Designing an antibody Fv against the SpoIIAA-like protein of Geothermobacter hydrogeniphilus

Target sequence: MDLWFDEKNNIAYIVLTGTLNKDIVLEALESTINCDKYKNGMCRLWDLRNADFSELKSEDIMSIATKSCKLSSTVSEVNVAIVVKDDLDYGLSRMFQSYTNRTSQNMVFRTIEEAEQWLMEVG

Starting Fv, numbered sequentially along each chain: VH: EVQLQQSGVELVRAGSSVKMSCKASGYTFTNYLMNWVKQRPGQGLEWIGYNDPFDGETAYNEKFKGKTTLTVDKSSSTAYMQLRSLTSEDSAVYFCARSIGQNRFSGFSYWGQGTTLTVSS VL: DIQMTQIPSSLSASLGDRVSISCRASQDVSGKLNWYQQKPDGTIKLLIYFAKKLFSGVPSRFSGSGSGTDYSLTISNLEQEDIATYFCQQTLYLPTTFGGGTKLEIK

Predicted complex (target, then binder):
């Protein structure tokens, strides 16, 4: 996991590569929100373009959504961008967002540029 | 630059149908919900429904079910609203409006200029 | 359907004033509440989403507050360009519904 912060634009960047499972995703979220450089109110951008979703099933997506809402309840609600490479990963990411829609605003993109533009719009 | 360009003024006879368009540019059309809103003269705003261009999911305000059909053409980044069996109650300005995000809980970040529909007897 | 009640229906104020517009939902909408500005030419812009979040390009003299059923939009230091009708909207329940609007004039 690469984690870095753009303080000027108020964005935390989380980069995951390799095969994903729910524990990897939840540990990444927990590490991000507990990092000293993470300021309450920072938006989050998940760069998953080089991640492998092949082991994630629908039940894993639901579990990740539920547990991520619980983990993130200790910080302010923020806008979250998720960037993926292909159509299957996009579909799984849209499923994740459908489970979280009442508690946060998650949005799925194919490019970093679109994700950053959106975060600049919504703040 | 995000833009929603709506089709021009419509003057139509009662009982007929009309199909109006909303052409999107400056963003990825399939990433956002497209909403439609009615405003009668001197009145407030009334949500008609949305279409999700990603998978074709639609939701309608029950008041407009049977009156309206919402469709999209991904290849031209254009949303359409058809109104049928027109009456004077359908005379209004109709807006298309793009959602902030990919879900129904978000607001409408960009609006078209509106299409004025006048239904004559 | 969720009823959205805006008060006042119209408002006249002076340049530089601070005004507030009230929006009450018939049941808890859990902060899924947005504010829009409609200019006299009919153009509509988003001001505030999720009760308190300022949309990009909106002047900081606009602010939103509230929770549950009771929300408000505050405009500080009124400017001539703020002549408009303002609408609230809840998006928690379908159909999403709007308030009746508040027409703001500068005297």
């Amino acid at each position: 996991m690469d984690l870095w912060f753009d303080e000027k634009n108020n964005i935390a960047y989380i980069v995951l590569t390799g095969t994903l499972n729910k524990d990897i995703v939840l540990e990444a979220l927990e590490s991000t929100i507990n990092c000293d450089k993470y300021k309450n109110g920072m938006c989050r951008l998940w760069d998953l373009r080089n991640a492998d979703f092949s082991e994630l099933k629908s039940e894993d997506i639901m579990s990740i959504a539920t547990k991520s809402c619980k983990l993130s309840s200790t910080v302010s609600e923020v806008n979250v961008a998720i960037v993926v490479k292909d159509d299957l990963d996009y579909g799984l990411s849209r499923m994740f967002q459908s489970y979280t829609n009442r508690t946060s605003q998650n949005m799925v993109f194919r490019t970093i540029e679109e994700a950053e533009q959106w975060l600049m719009e919504v703040g | 630059e995000v833009q929603l360009q709506q089709s021009g003024v419509e003057l139509v006879r009662a009982g007929s149908s009309v199909k109006m368009s909303c052409k999107a540019s400056g963003y990825t059309f399939t990433n956002y919900l497209m909403n439609w809103v009615k405003q009668r003269p001197g009145q407030g705003l009334e949500w008609i429904g949305y279409n999700d261009p990603f998978d074709g999911e639609t939701a309608y305000n029950e008041k407009f079910k049977g009156k309206t059909t919402l469709t999209v053409d991904k290849s031209s980044s254009t949303a359409y609203m058809q109104l049928r069996s027109l009456t004077s109650e359908d005379s209004a300005v109709y807006f298309c409006a793009r959602s902030i995000g990919q879900n129904r809980f978000s607001g409408f970040s960009y609006w078209g200029q509106g299409t004025t529909l006048t239904v004559s007897s | 359907d969720i009823q959205m009640t805006q008060i006042p229906s119209s408002l006249s104020a002076s340049l530089g004033d601070r005004v507030s517009i009230s929006c009450r939902a018939s049941q808890d909408v859990s902060g899924k509440l947005n504010w829009y500005q409609q200019k006299p030419d009919g153009t509509i812009k988003l001001l505030i989403y999720f009760a308190k979040k300022l949309f990009s390009g909106v002047p900081s003299r606009f602010s939103g507050s509230g929770s549950g059923t009771d929300y408000s939009l505050t405009i500080s230091n009124l400017e001539q360009e703020d002549i408009a009708t303002y609408f609230c909207q809840q998006t928690l329940y379908l159909p999403t519904t709007f308030g009746g609007g508040t027409k703001l004039e500068i005297k």

All structures and effects on binding were computational predictions, not measurements.

Round 1. Heavy N31->H, heavy R104->M and light Y49->F together were far inferior to the start by the score. Heavy N31 had hydrogen-bonded to target Y90, and light Y49 to target N79 and the V122 backbone. Methionine removed a positive charge near target R102, but phenylalanine lacked tyrosine's hydroxyl, a possible cost. The variant could not be placed reliably, and the start remained the current lead.

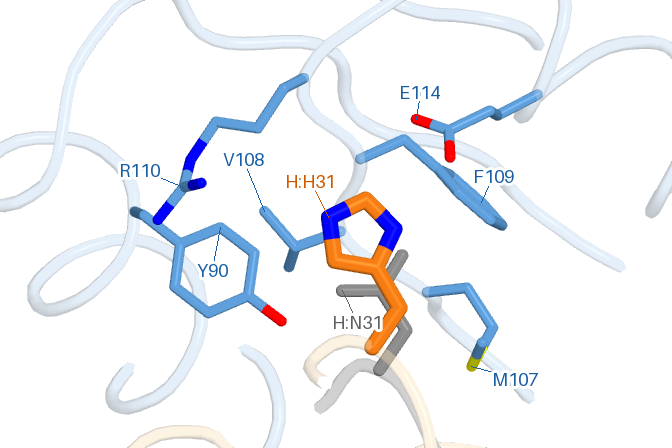
Heavy N31->H near target Y90 and E114, with the old side chain gray, the new one orange and target residues blue. Dashes in these pictures mark polar contacts in a single prediction; the discussion ignores those that don't recur across predictions.

Round 2. Heavy N31->D, I100->L and F105->Y, with light F55->L, proved superior by the score and were carried forward. Heavy D31 kept the hydrogen bond to target Y90, despite the like charge of target E114 nearby. Heavy L100 retained a backbone hydrogen bond to target W118 and gained packing against target V122, which light Y49 lost. Heavy Y105 still lay against target N101 and R102, and light L55 against target E121. The leucine's new contact may have helped, but no substitution was tested alone.

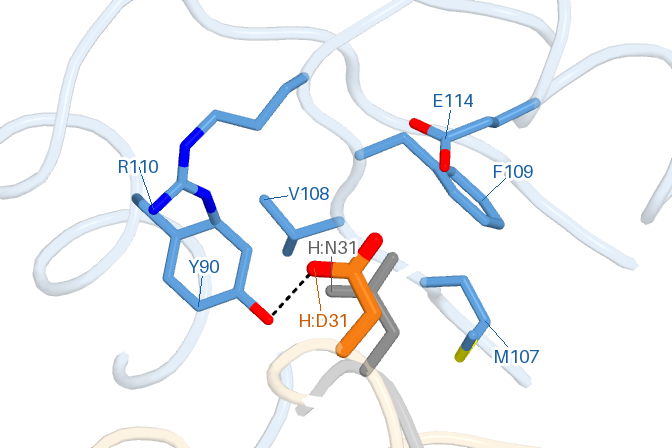
Heavy N31->D with target Y90, F109 and E114.

Round 3. Heavy Q102->W, heavy Y110->K and light L92->W were far inferior to the current lead by the score. Heavy Q102, in CDR-H3, had hydrogen-bonded to target Y90, Q97 and the V108 backbone, while heavy Y110 bonded to target E121. Light L92 had only grazed target R102. No dependable complex emerged; tryptophan plausibly could not reproduce glutamine's polar network.

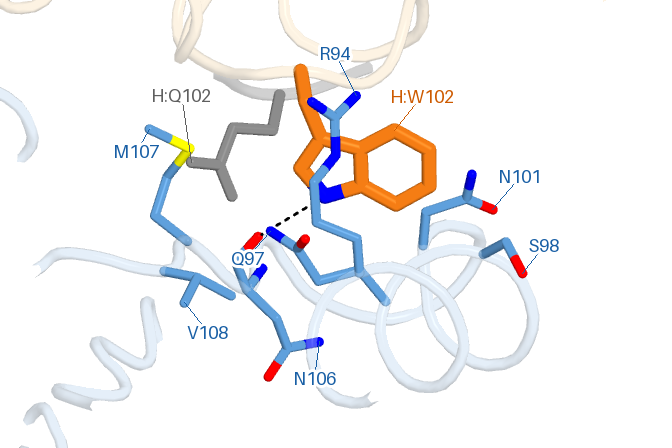
Heavy Q102->W among target R94, Q97, M107 and V108.

Round 4. Heavy T30->Y, D31->E, D52->I and S106->R gave a greatly inferior design by the score. Heavy T30 had brushed target Y90 and R94, and heavy D31 and S106 had hydrogen-bonded to target Y90 and Q105, respectively. The new contacts were uncertain, but uncharged isoleucine could not keep the salt bridge from heavy D52 to target R94.

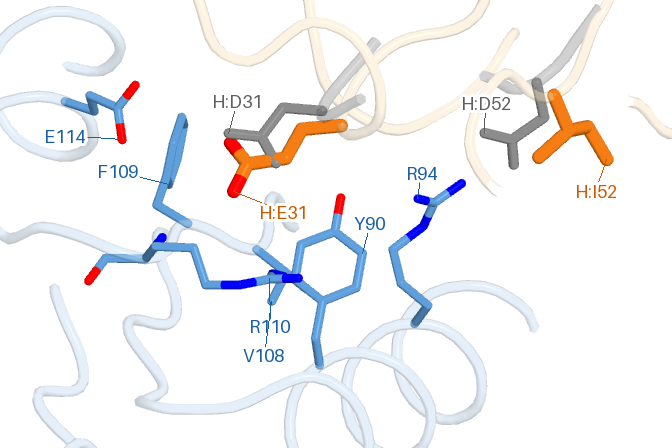
Heavy D31->E and D52->I, overlaid on the earlier design's pose, with target Y90, R94 and E114.

Round 5. With heavy L100->F and N103->T and light Y49->V and L55->T, the design was much inferior by the score and lacked a credible placement. The original residues had contacted target W118, V122, N101, N79 and E121. Valine could not supply light Y49's side-chain hydrogen bonds, and phenylalanine may have crowded the space beside target W118.

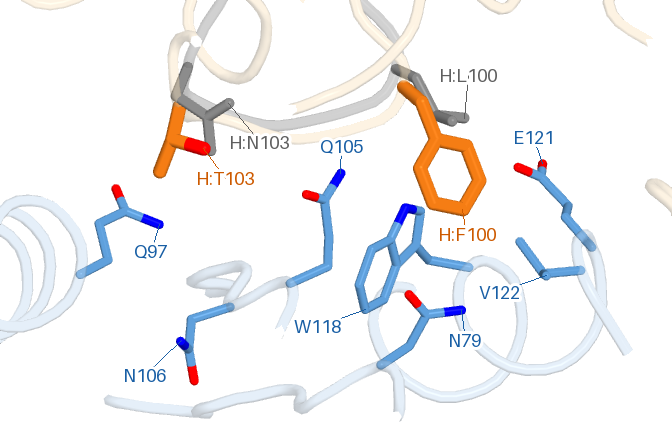
Heavy L100->F and N103->T with target Q105, W118 and V122.

Round 6. The pair heavy Q102->T and N103->M was far inferior by the score, with no trustworthy pose. Threonine was probably too short to reach glutamine's partners, while methionine lacked the amide that suited heavy N103 to hydrogen bonding with target N101.

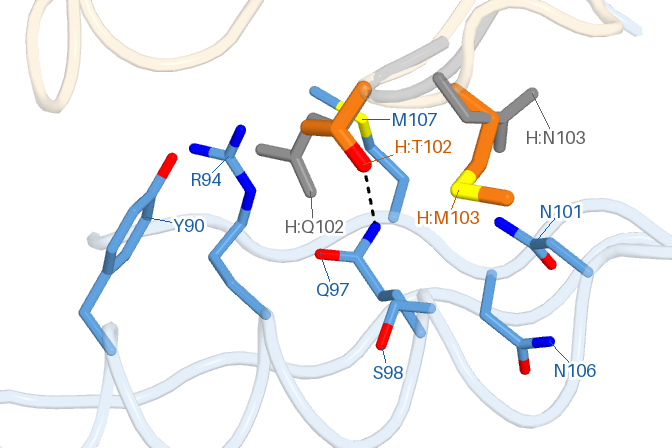
Heavy Q102->T and N103->M beside target Y90, Q97 and N101.

Round 7. Heavy G101->T and Q102->L also came out far inferior by the score, leaving the binding geometry unresolved. Heavy G101 had lightly touched target Q105 and M107, and a branched residue there may have strained the loop. Leucine approximated glutamine's size but offered no side-chain hydrogen bonds.

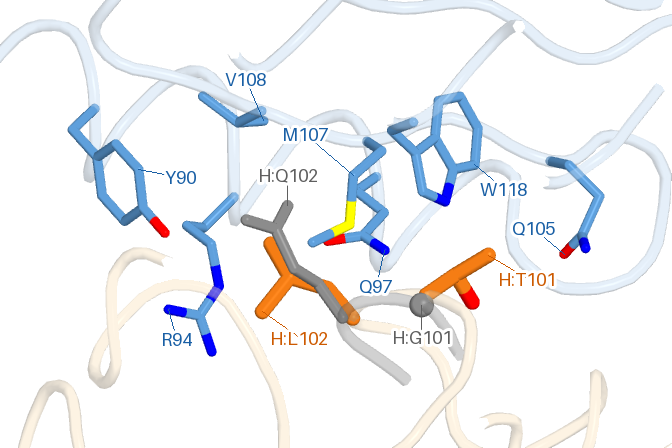
Heavy G101->T and Q102->L with target Y90, Q97, Q105 and M107.

Round 8. Heavy D55->N, heavy T58->I and light K52->S were superior by the score, and this variant became the current lead. None of these CDR-H2 and CDR-L2 positions touched the target consistently, before or after, and heavy N103 lost its hydrogen bond to target N101. The contacts did not explain the gain.

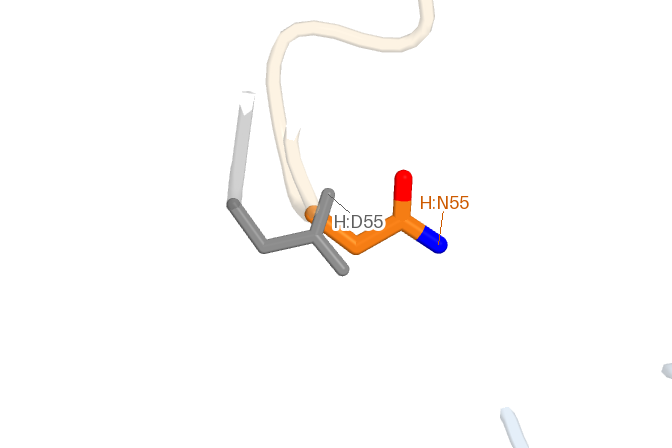
Heavy D55->N, with no target residue near enough to draw.

Round 9. Heavy D31->I with light F50->K and L55->R was far inferior by the score. Heavy I31 traded the hydrogen bond to target Y90 for packing against target F109 and E114. Light K50 formed a salt bridge with target E77, but light R55 only skimmed target E121, where leucine had packed. Elsewhere, heavy D52 and F54 lost their contacts with target R94, and heavy Q102 its bond to target Y90. These losses apparently outweighed the gains, which included a restored bond from heavy N103 to target N101.

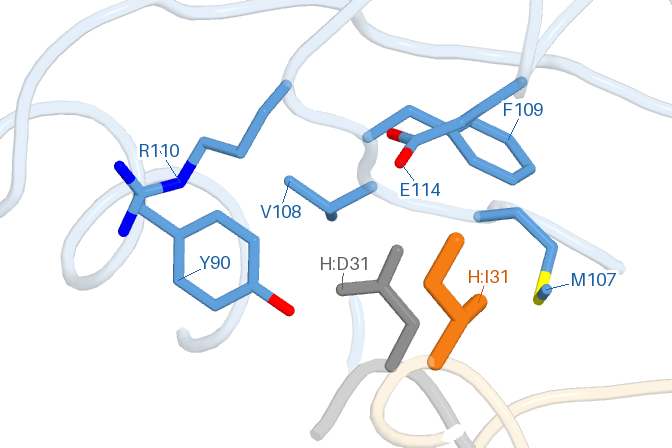
Heavy D31->I beside target Y90, F109 and E114.

Round 10. Heavy D31->S and D52->N, combined with light Y49->G and S56->N, yielded a much inferior variant by the score. Its position on the target was uncertain. Light S56 had lain against target E121, with a hydrogen bond between their backbones. Likely costs were the loss of heavy D52's charge opposite target R94 and of light Y49's entire side chain.

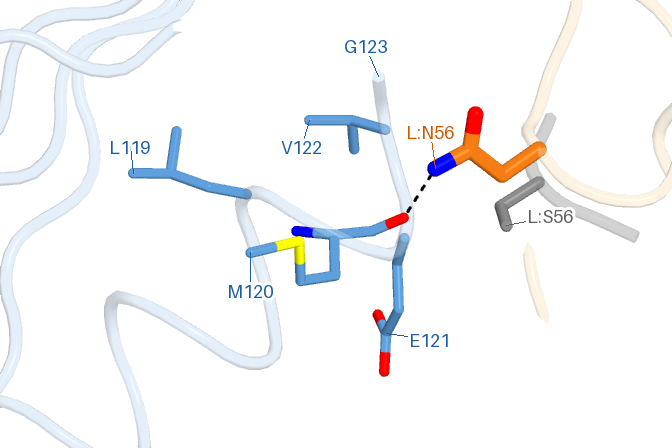
Light S56->N with target M120, E121 and V122.

Round 11. Heavy R104->H and light G31->S made the design superior by the score, and both were kept. Neither position had a persistent target contact in the current lead or the variant, but heavy N103 regained its hydrogen bond to target N101. Heavy R104 had sat near target R102 in the starting design, so reduced repulsion was a possible, unproven contributor.

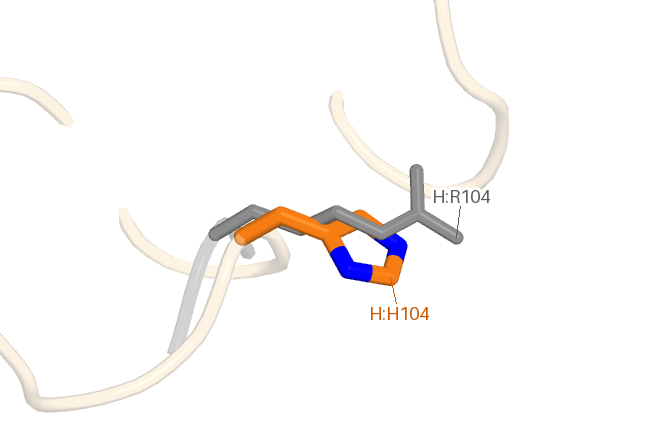
Heavy R104->H, with no target residue within drawing range.

Round 12. Heavy Y32->V, heavy N103->Y and light F50->H left the design greatly inferior by the score. Valine scarcely reached target M107, against which the larger ring had rested. Heavy Y103 still packed against target N101 but made no hydrogen bond, and light H50 lost phenylalanine's contact with target Q105. All three losses may have contributed.

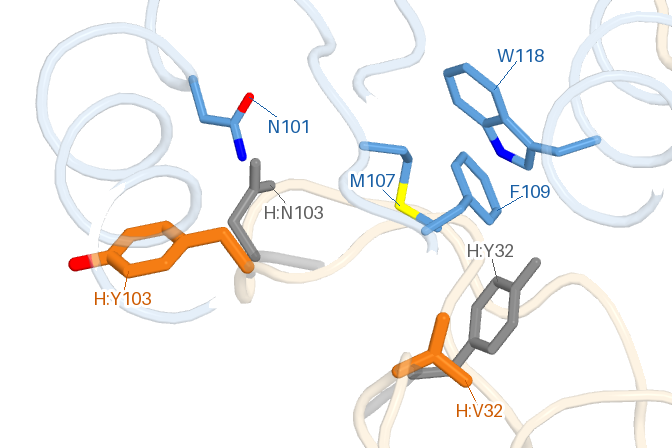
Heavy N103->Y and Y32->V with target N101, M107 and W118.

Round 13. Heavy Y32->N, Y105->F and Y110->D were far inferior by the score and gave no reliable complex. Phenylalanine at heavy 105 had packed against target N101 and R102 at the start, making the other substitutions likelier causes. Asparagine removed the ring beside target M107, and aspartate put a negative charge where tyrosine had bonded to acidic target E121.

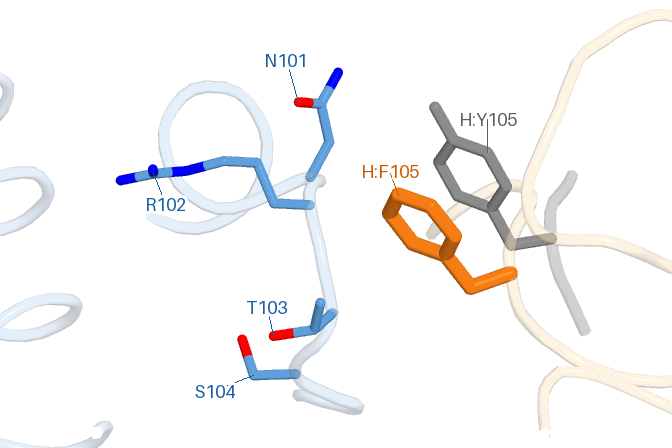
Heavy Y105->F next to target N101 and R102.

Round 14. Heavy R98->W with G101->K was far inferior by the score, so the current lead stood. No convincing pose was found. Tryptophan could not replace heavy R98's salt bridge to target E121, and lysine may have been too large where glycine had approached target Q105 and M107.

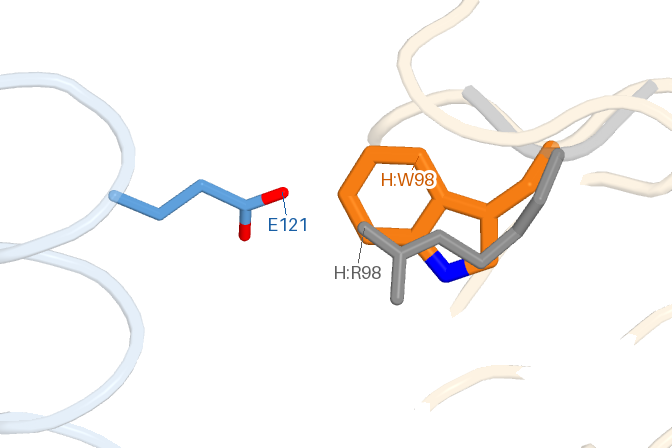
Heavy R98->W, overlaid on the earlier design's pose, with target E121.

The best design came from round 11 and was far superior to the start by the score. It carried heavy N31->D, D55->N, T58->I, I100->L, R104->H and F105->Y, plus light G31->S, K52->S and F55->L.

Final sequence: VH: EVQLQQSGVELVRAGSSVKMSCKASGYTFTDYLMNWVKQRPGQGLEWIGYNDPFNGEIAYNEKFKGKTTLTVDKSSSTAYMQLRSLTSEDSAVYFCARSLGQNHYSGFSYWGQGTTLTVSS VL: DIQMTQIPSSLSASLGDRVSISCRASQDVSSKLNWYQQKPDGTIKLLIYFASKLLSGVPSRFSGSGSGTDYSLTISNLEQEDIATYFCQQTLYLPTTFGGGTKLEIK

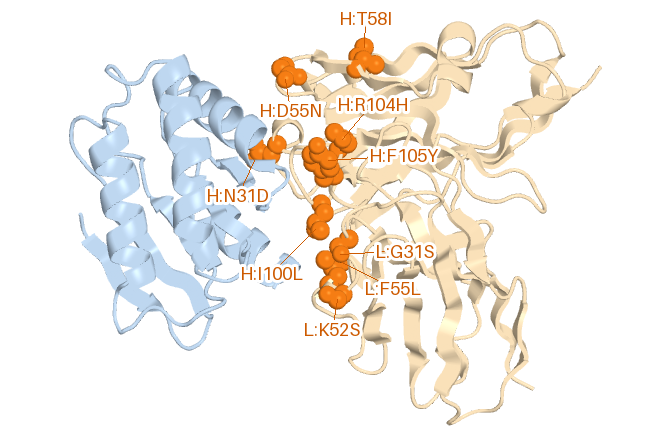
The final complex, with the target pale blue, the binder pale orange and side chains differing from the start as orange spheres.

The predictions favored amides in CDR-H3: heavy Q102 for target Y90, Q97 and V108, and heavy N103 for target N101. They also favored complementary charges, with heavy D52 facing target R94 and heavy R98 facing target E121. Polar heavy T28 and D31 bonded to target E114 and Y90, while the tyrosines at heavy 110 and light 49 bonded to target E121 and N79. Packing came from aromatic heavy Y32, F54 and Y105 and light F50, and from leucines at heavy 100 and light 55.

Because substitutions always came in groups, these preferences remained inferences. The predictions argued against combinations that removed those amides or salt bridges or shrank the contacting rings. They favored conservative changes at the interface and left more freedom outside it.